The target is BrxF, a P-loop-containing protein of the BREX-3 system from Limosilactobacillus mucosae.

Target sequence: MNDELLKAIQQSVNDIQGNYYKLKVIKTKSANVNELCKKLGLPYINVNLQLSLFLMKNQSKNNPLTAQQWINNLCKNYQVIVLDYFELLYKPSLKLQPISLMRNLSKYNGIILIWRYDVHRCSNGKISLVYANPNHLEYQIDDITTEEYMGEDYEI

Starting minibinder sequence: MTQAERDNAIVDLALKVHDVVLQKEFEQEELDKLANAYNDLFNVVITSDTDEAEFKDLVDDVIDALEELAQ

This is the structural model for those sequences.
């Protein structure tokens, strides 16, 4: 069932070696990404949960720079890290551009993003990540390259 | 309830936690209760299959802690 997703995660790790931006985006609705990362020995972070815990414990530093510094410090500890469930980064109060932020961080460390929202392939070959959360009136579109995208066949 | 449905509910909860916790200064002991409830939910989500009643109880514990802070 998840053999294709496991291979996609491993291939993403292999593919980012030597790239200037060490960023890969895997679209999946699978609930098993954490278990697959354990099998591969990859660090897996649920960003919504971990960032929320950090912000609660560091309330005197609650501002957009604190969230950005937290994710930067997290990612630099690992050669490759898998980030899942990062909707919190889209909150307007944080004033972040999450995909651009991750791309910039990926110059130094490998980052694999688990994308659970719409992806649009344009006729010119561009790939757009479409974040839309109607419960919180949040909408953002970001472009990624075909090199950064691991395809759509990994849905379960 | 599927795991995907639980994960989505946790997304909504994390967004609510952000809205409440980041609006003002709270005593650390008050946040510790919320952080502990949230940690318990997190550990259950990532380490085991949890029956629906236990999941709902853990979510309710977080919501109760949030409501205390919002007062």
């Amino acid at each position: 069932m998840n053999d294709e997703l496991l291979k996609a995660i491993q291939q993403s790790v292999n593919d980012i070696q030597g790239n200037y931006y060490k960023l890969k985006v895997i679209k999946t609705k699978s609930a098993n990404v954490n278990e697959l990362c354990k099998k591969l020995g990859l660090p897996y972070i649920n960003v919504n949960l971990q960032l929320s815990l950090f912000l609660m414990k560091n309330q005197s530093k609650n501002n957009p720079l604190t969230a950005q510094q937290w994710i930067n410090n997290l990612c630099k500890n690992y050669q490759v890290i898998v980030l899942d469930y990062f909707e919190l980064l889209y909150k307007p109060s944080l004033k972040l551009q999450p995909i651009s932020l991750m791309r910039n961080l990926s110059k130094y460390n490998g980052i694999i993003l688990i994308w659970r929202y719409d992806v649009h392939r344009c006729s010119n070959g561009k790939i757009s990540l479409v974040y839309a959360n109607p419960n919180h009136l949040e909408y953002q579109i970001d472009d990624i390259t075909t090199e950064e995208y691991m395809g759509e066949d990994y849905e379960i | 309830m599927t795991q995907a449905e639980r994960d989505n509910a946790i997304v909504d909860l994390a967004l609510k936690v952000h809205d409440v916790v980041l609006q003002k200064e709270f005593e650390q002991e008050e946040l510790d209760k919320l952080a502990n409830a949230y940690n318990d939910l997190f550990n259950v989500v990532i380490t085991s299959d949890t029956d629906e009643a236990e999941f709902k109880d853990l979510v309710d514990d977080v919501i109760d802690a949030l409501e205390e802070l919002a007062q």

Nothing here is measured in a laboratory: every structure and every outcome is a computed prediction.

The first candidate, V11E+L15A+L22F, is predicted to perform worse against the target than the starting design. In the binder's first helix, V11 originally rests on target Y85 and E87, L15 on target E87, L88, K91 and H136, and L22 on target N62. The candidate has no reliable pose, so its contacts are unknown. Alanine may give up useful packing, and glutamate may be repelled by target E87. The starting sequence remains the working design.

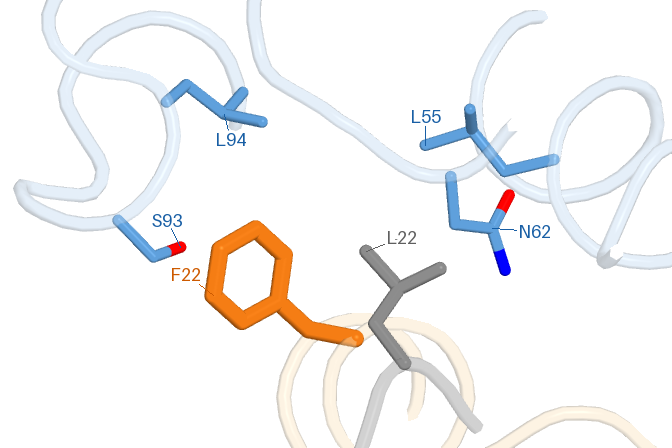
L22F, overlaid on the earlier pose near target L55, N62, S93 and L94, with the old side chain gray, the new one orange and target residues blue. Only one of the repeated predictions is pictured each time, with dashes for its possible hydrogen bonds; the description keeps to bonds found in a majority of the models.

Under A14L+L31K, predicted affinity goes down. Binder A14 sits against target N48, while L31, in the second helix, only grazes target M56 and Q59. The mutated binder cannot be placed with confidence, but leucine may be too large for the space that alanine occupies.

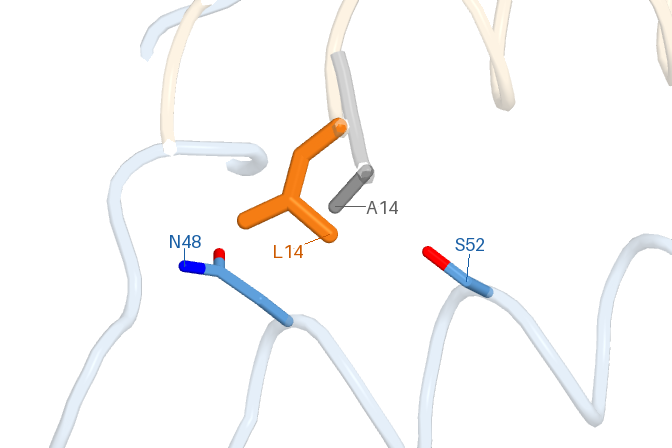
A14L beside target N48 and S52.

K24E+Q28Y is expected to yield a looser binder. Binder K24, in the loop between the first two helices, brushes target Q59, and Q28 brushes target M56 and K57. These marginal contacts do not explain the decline, and no dependable pose emerges.

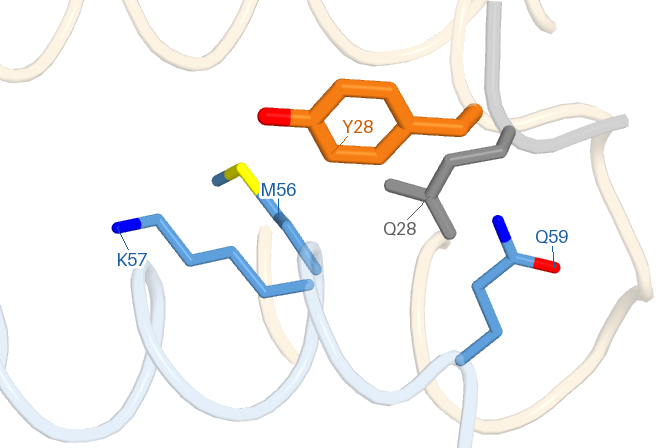
Q28Y near target M56, K57 and Q59.

If tested, E25L+F42Y is predicted to come out about level with the working design. Binder L25 settles against target Q59, which the glutamate hardly reached. Y42 keeps the phenylalanine's contacts with target L49 and Q50, adds target N46 and forms a hydrogen bond to Q50. Binder H18, however, loses its hydrogen bond to target S93, which may offset the gains. Neither mutation is kept.

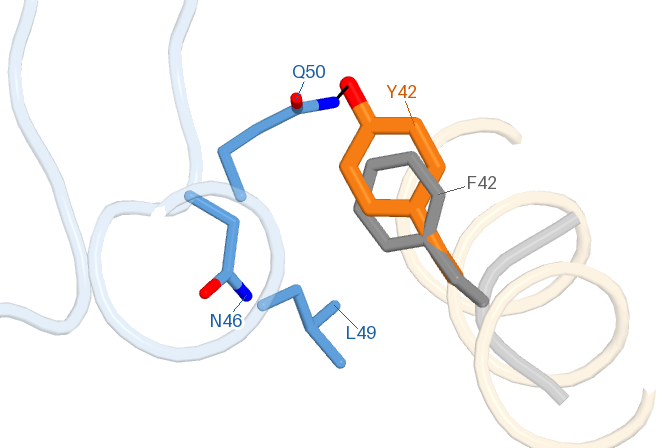
F42Y with target N46, L49 and Q50.

The D7N+A35E+I46N candidate is modelled as roughly on par with the working design and is not adopted. Binder N7 packs against and hydrogen-bonds to target Y85 as aspartate did, suggesting that this contact needs no charge. E35 meets target M56 more fully than alanine did, and binder position 46 stays peripheral. Elsewhere, binder V11, V17 and H18 lose their links to target Y85, M56 and S93, respectively.

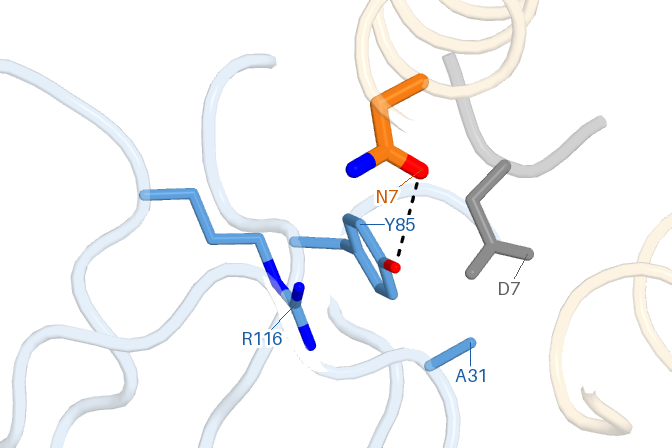
D7N with target A31, Y85 and R116.

With V17L+F42V, computed affinity falls. In the working design, V17 lies against target M56, and F42 covers target L49 and Q50. The candidate's placement is uncertain. Valine may be too short to replace the ring, or leucine may crowd target M56, and the two effects cannot be separated.

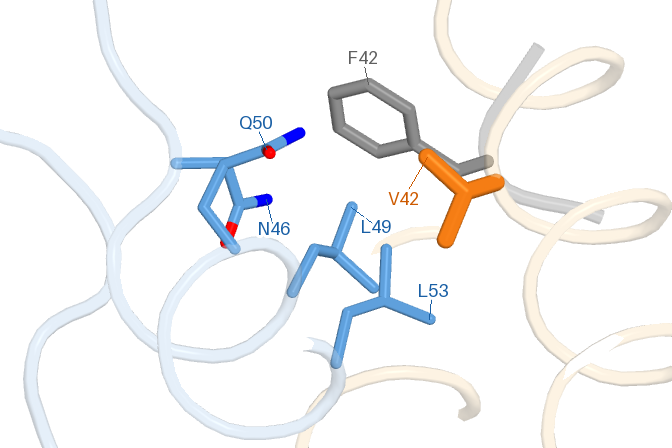
F42V near target N46, L49, Q50 and L53.

K24A+L31P yields a binder predicted to hold the target more loosely. Both original residues skim target Q59, with L31 also near target M56, and the new contacts cannot be assigned. Proline lacks the backbone hydrogen-bond donor that a helix uses, so it may disturb the second helix.

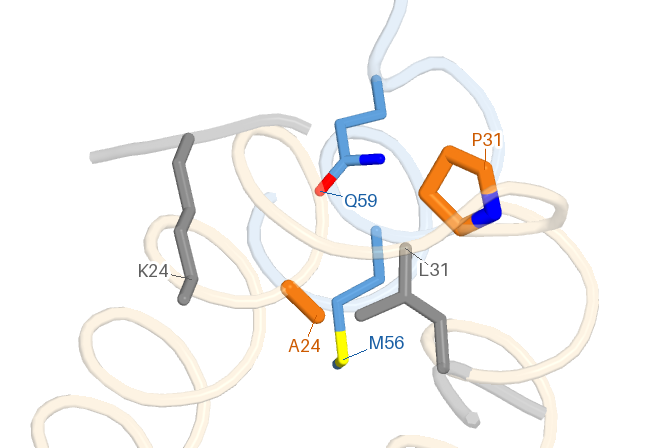
K24A and L31P, overlaid on the earlier pose near target M56 and Q59.

A14L+V17T+L31F is expected to finish behind the working design. It enlarges the residue facing target N48, makes a hydrophobic partner of target M56 more polar, and adds a ring at the edge of the interface. No trustworthy pose results. A14L has now appeared in two poorer candidates, which supports crowding without proving it.

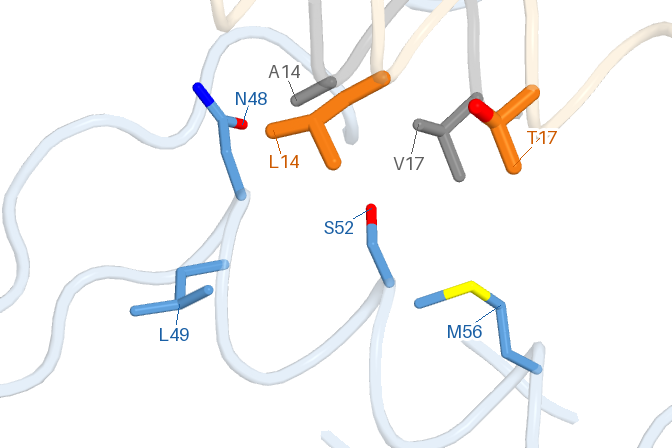
A14L and V17T with target N48, L49, S52 and M56.

The L15F+N36K candidate is predicted to perform better against the target and becomes the working design. Binder F15 retains the leucine's contacts with target E87, L88, K91 and H136 and also reaches target E138. Binder D12 gains a contact with target N135 and a hydrogen bond to H136, and binder Y38 bonds to the backbone of target N48. In exchange, binder Q3 and D7 release target A31 and Y85. Position 36 makes no consistent target contact before or after, so the broader aromatic side chain is the likelier cause, although it is not tested alone.

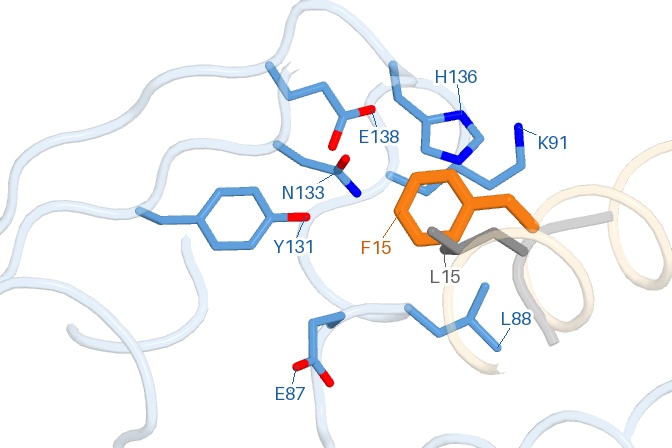
L15F among target E87, L88, K91, H136 and E138.

Under E25R+F26M+F42Q, modelled affinity drops. Binder position 25 stays marginal, and M26 keeps the backbone hydrogen bond to target Q59 while adding packing there. Where F42 touched target N46, N48 and L49, glutamine keeps only L49 and gains a hydrogen bond to target Q50. Binder Q3 and D7 recover their contacts, but D12 no longer rests on target N135 and Y38 loses its bond to target N48. The lost packing may outweigh these gains.

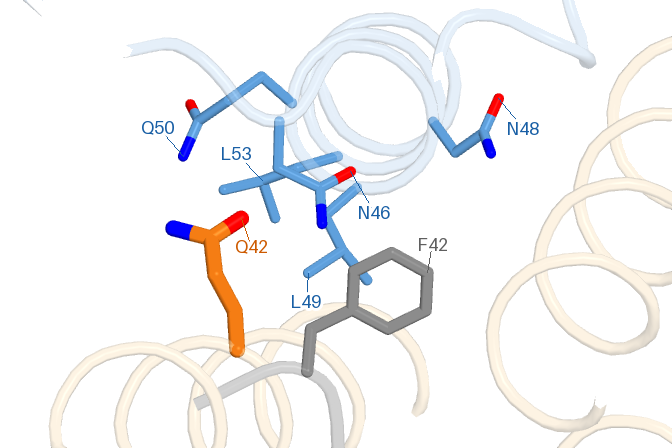
F42Q with target N46, N48, L49, Q50 and L53.

E25P+L34N is predicted to yield a far looser binder, with no well-defined pose. Binder E25 only fringes target Q59 and K61, whereas L34 lies against target M56. Asparagine is a poor match for that hydrophobic methionine, and proline may also force the loop into an unsuitable shape.

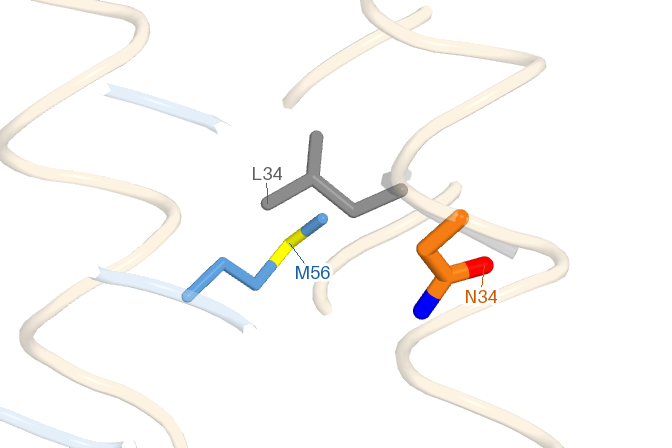
L34N beside target M56.

If tested, H18F+F26Y is expected to come out far ahead of the working design, and both mutations are carried forward. Binder H18 touched target L88, K91 and L94, and phenylalanine keeps these while adding target L51 and L55. A nonpolar ring plausibly suits this leucine-rich pocket better than polar histidine. Y26 simply preserves the backbone hydrogen bond to target Q59. Binder V21 also gains target L55, and Q28 bonds to the backbone of target M56. The contacts point to H18F, though its effect is not isolated.

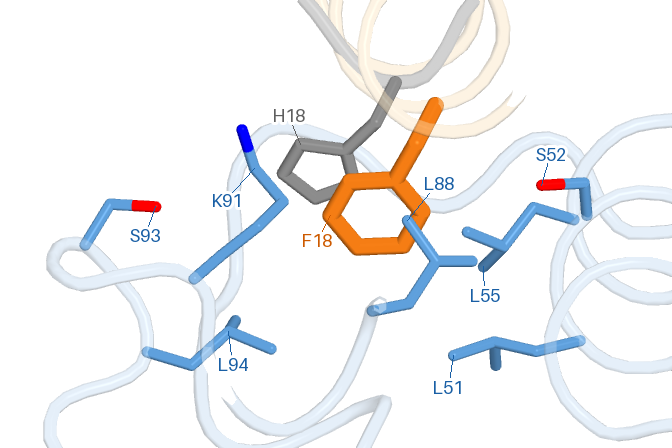
H18F among target L51, L55, L88, K91 and L94.

The Q28P+I46D+A70E candidate is predicted to perform far worse than the working design. Proline removes the hydrogen bonds from binder Q28 to target Q59 and the M56 backbone, and may distort the start of the second helix. D46 gains packing and a hydrogen bond at target N34, where isoleucine had no stable contact, and binder Q3 returns to target A31, but these apparently do not compensate. Binder position 70 remains unengaged.

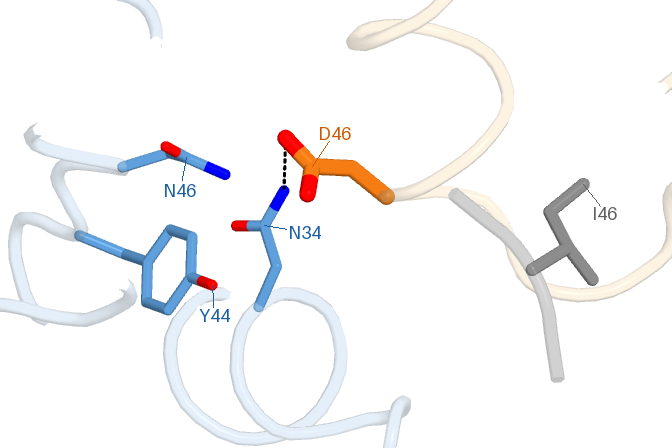
I46D near target N34, Y44 and N46, with the old binder overlaid on the new pose.

Under V11N+L22M+F42E, predicted affinity goes up, making this the working design. Binder position 11 trades packing against target E87 for a hydrogen bond to target N48. M22 rests on target N62, which leucine only grazed in the preceding design. E42 gives up the ring's contacts with target N46 and N48, keeps L49, adds L53 and hydrogen-bonds to Q50. Binder Q3 and D7 regain target A31 and Y85, while F18 loses target L51, and D12 and Q28 lose bonds to target N135 and M56. Better polar pairing may explain the gain, but the Q50 bond and the restored Q3 and D7 contacts also appeared in the poorer F42Q candidate, so they are not enough in themselves.

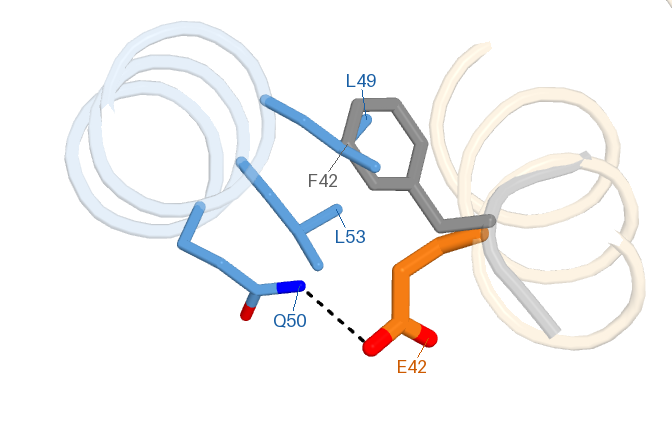
F42E near target L49, Q50 and L53, with the old binder overlaid on the new pose.

I10L+A14L is computed to yield a much looser binder. Binder I10 leaned on target L49, but L10 has no lasting contact, and L14 now reaches target L49 as well as N48. Binder D7, V17 and A35 lose packing against target Y85, S52 and M56, respectively, although binder Q28, L31 and Y38 gain contacts. The rearrangement is consistent with a bulky residue at position 14 displacing the first helix, and the loss of isoleucine may contribute.

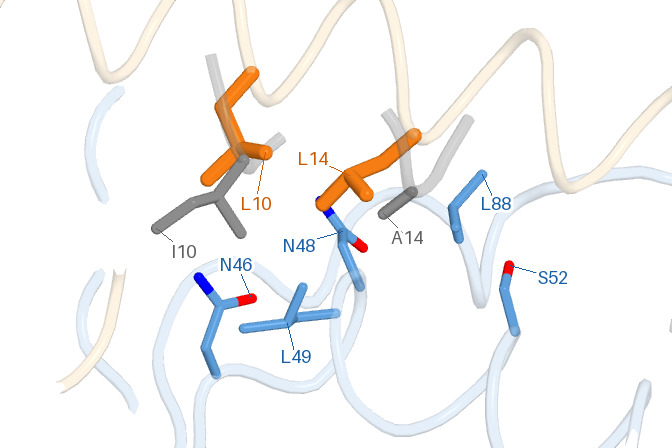
I10L and A14L with target N46, N48, L49, S52 and L88.

F18M+E25Y is predicted to fall far behind the working design. Binder M18 touches target L55, L88, K91 and L94 just as phenylalanine did, and Y25 makes fuller contact with target Q59 than glutamate. Yet binder F15, V17 and V21 lose target K91, S52 and L55, respectively. A flexible methionine may reach the same pocket walls without filling the space or steadying the helix as a ring does, though E25Y could share responsibility.

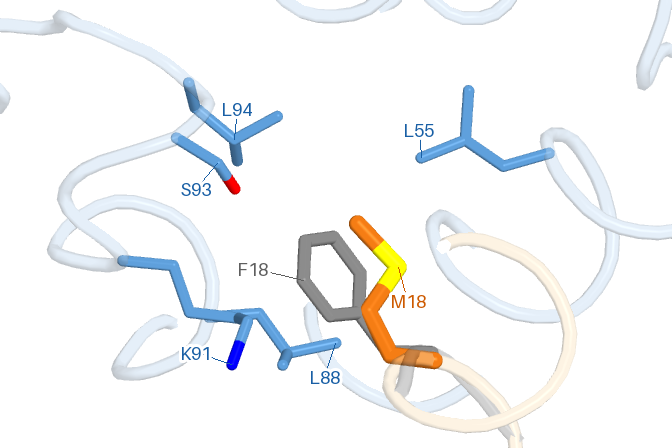
F18M among target L55, L88, K91, S93 and L94.

The best design overall carries V11N+L15F+H18F+L22M+F26Y+N36K+F42E. It is predicted to bind far better than the starting design, with a confidently modelled interface.

Final sequence: MTQAERDNAINDLAFKVFDVVMQKEYEQEELDKLAKAYNDLENVVITSDTDEAEFKDLVDDVIDALEELAQ

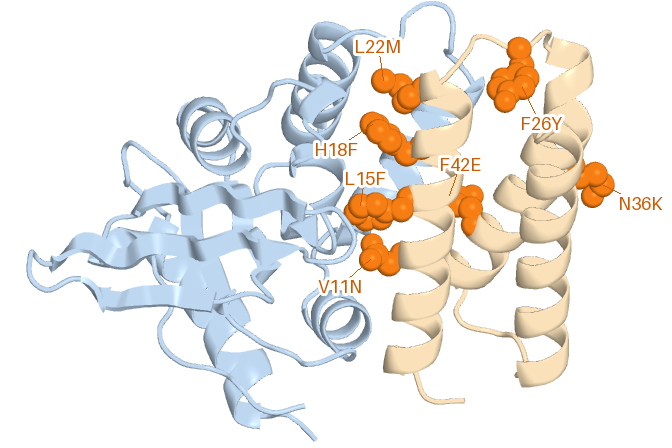
The final complex, with the target pale blue, the binder pale orange and side chains that differ from the start as orange spheres.

Against BrxF, the predictions favor a first helix with two aromatic anchors: F18 in the pocket of target L55, L88, K91 and L94, and F15 against target E87, L88, K91 and H136. Hydrophobic side chains cover the neighboring target surface, with binder I10 and V45 on target L49, binder V17, V21, L34 and A35 on target M56, and binder Y38 spanning both.

Polar partners surround this core. Binder D7 hydrogen-bonds to target Y85, N11 to target N48 and E42 to target Q50, while D19 forms a salt bridge with target K91 and the loop backbone at positions 24 and 26 holds target Q59. Binder position 42 follows no simple rule: glutamate appears in an improved candidate, tyrosine in a neutral one, and valine and glutamine in poorer ones.

The predictions also favor keeping a small alanine at binder position 14 and a nonpolar ring at 18, and avoiding polar replacements at 17 and 34 and proline in the loop or early second helix. Because every candidate combines mutations, each of these preferences remains an inference.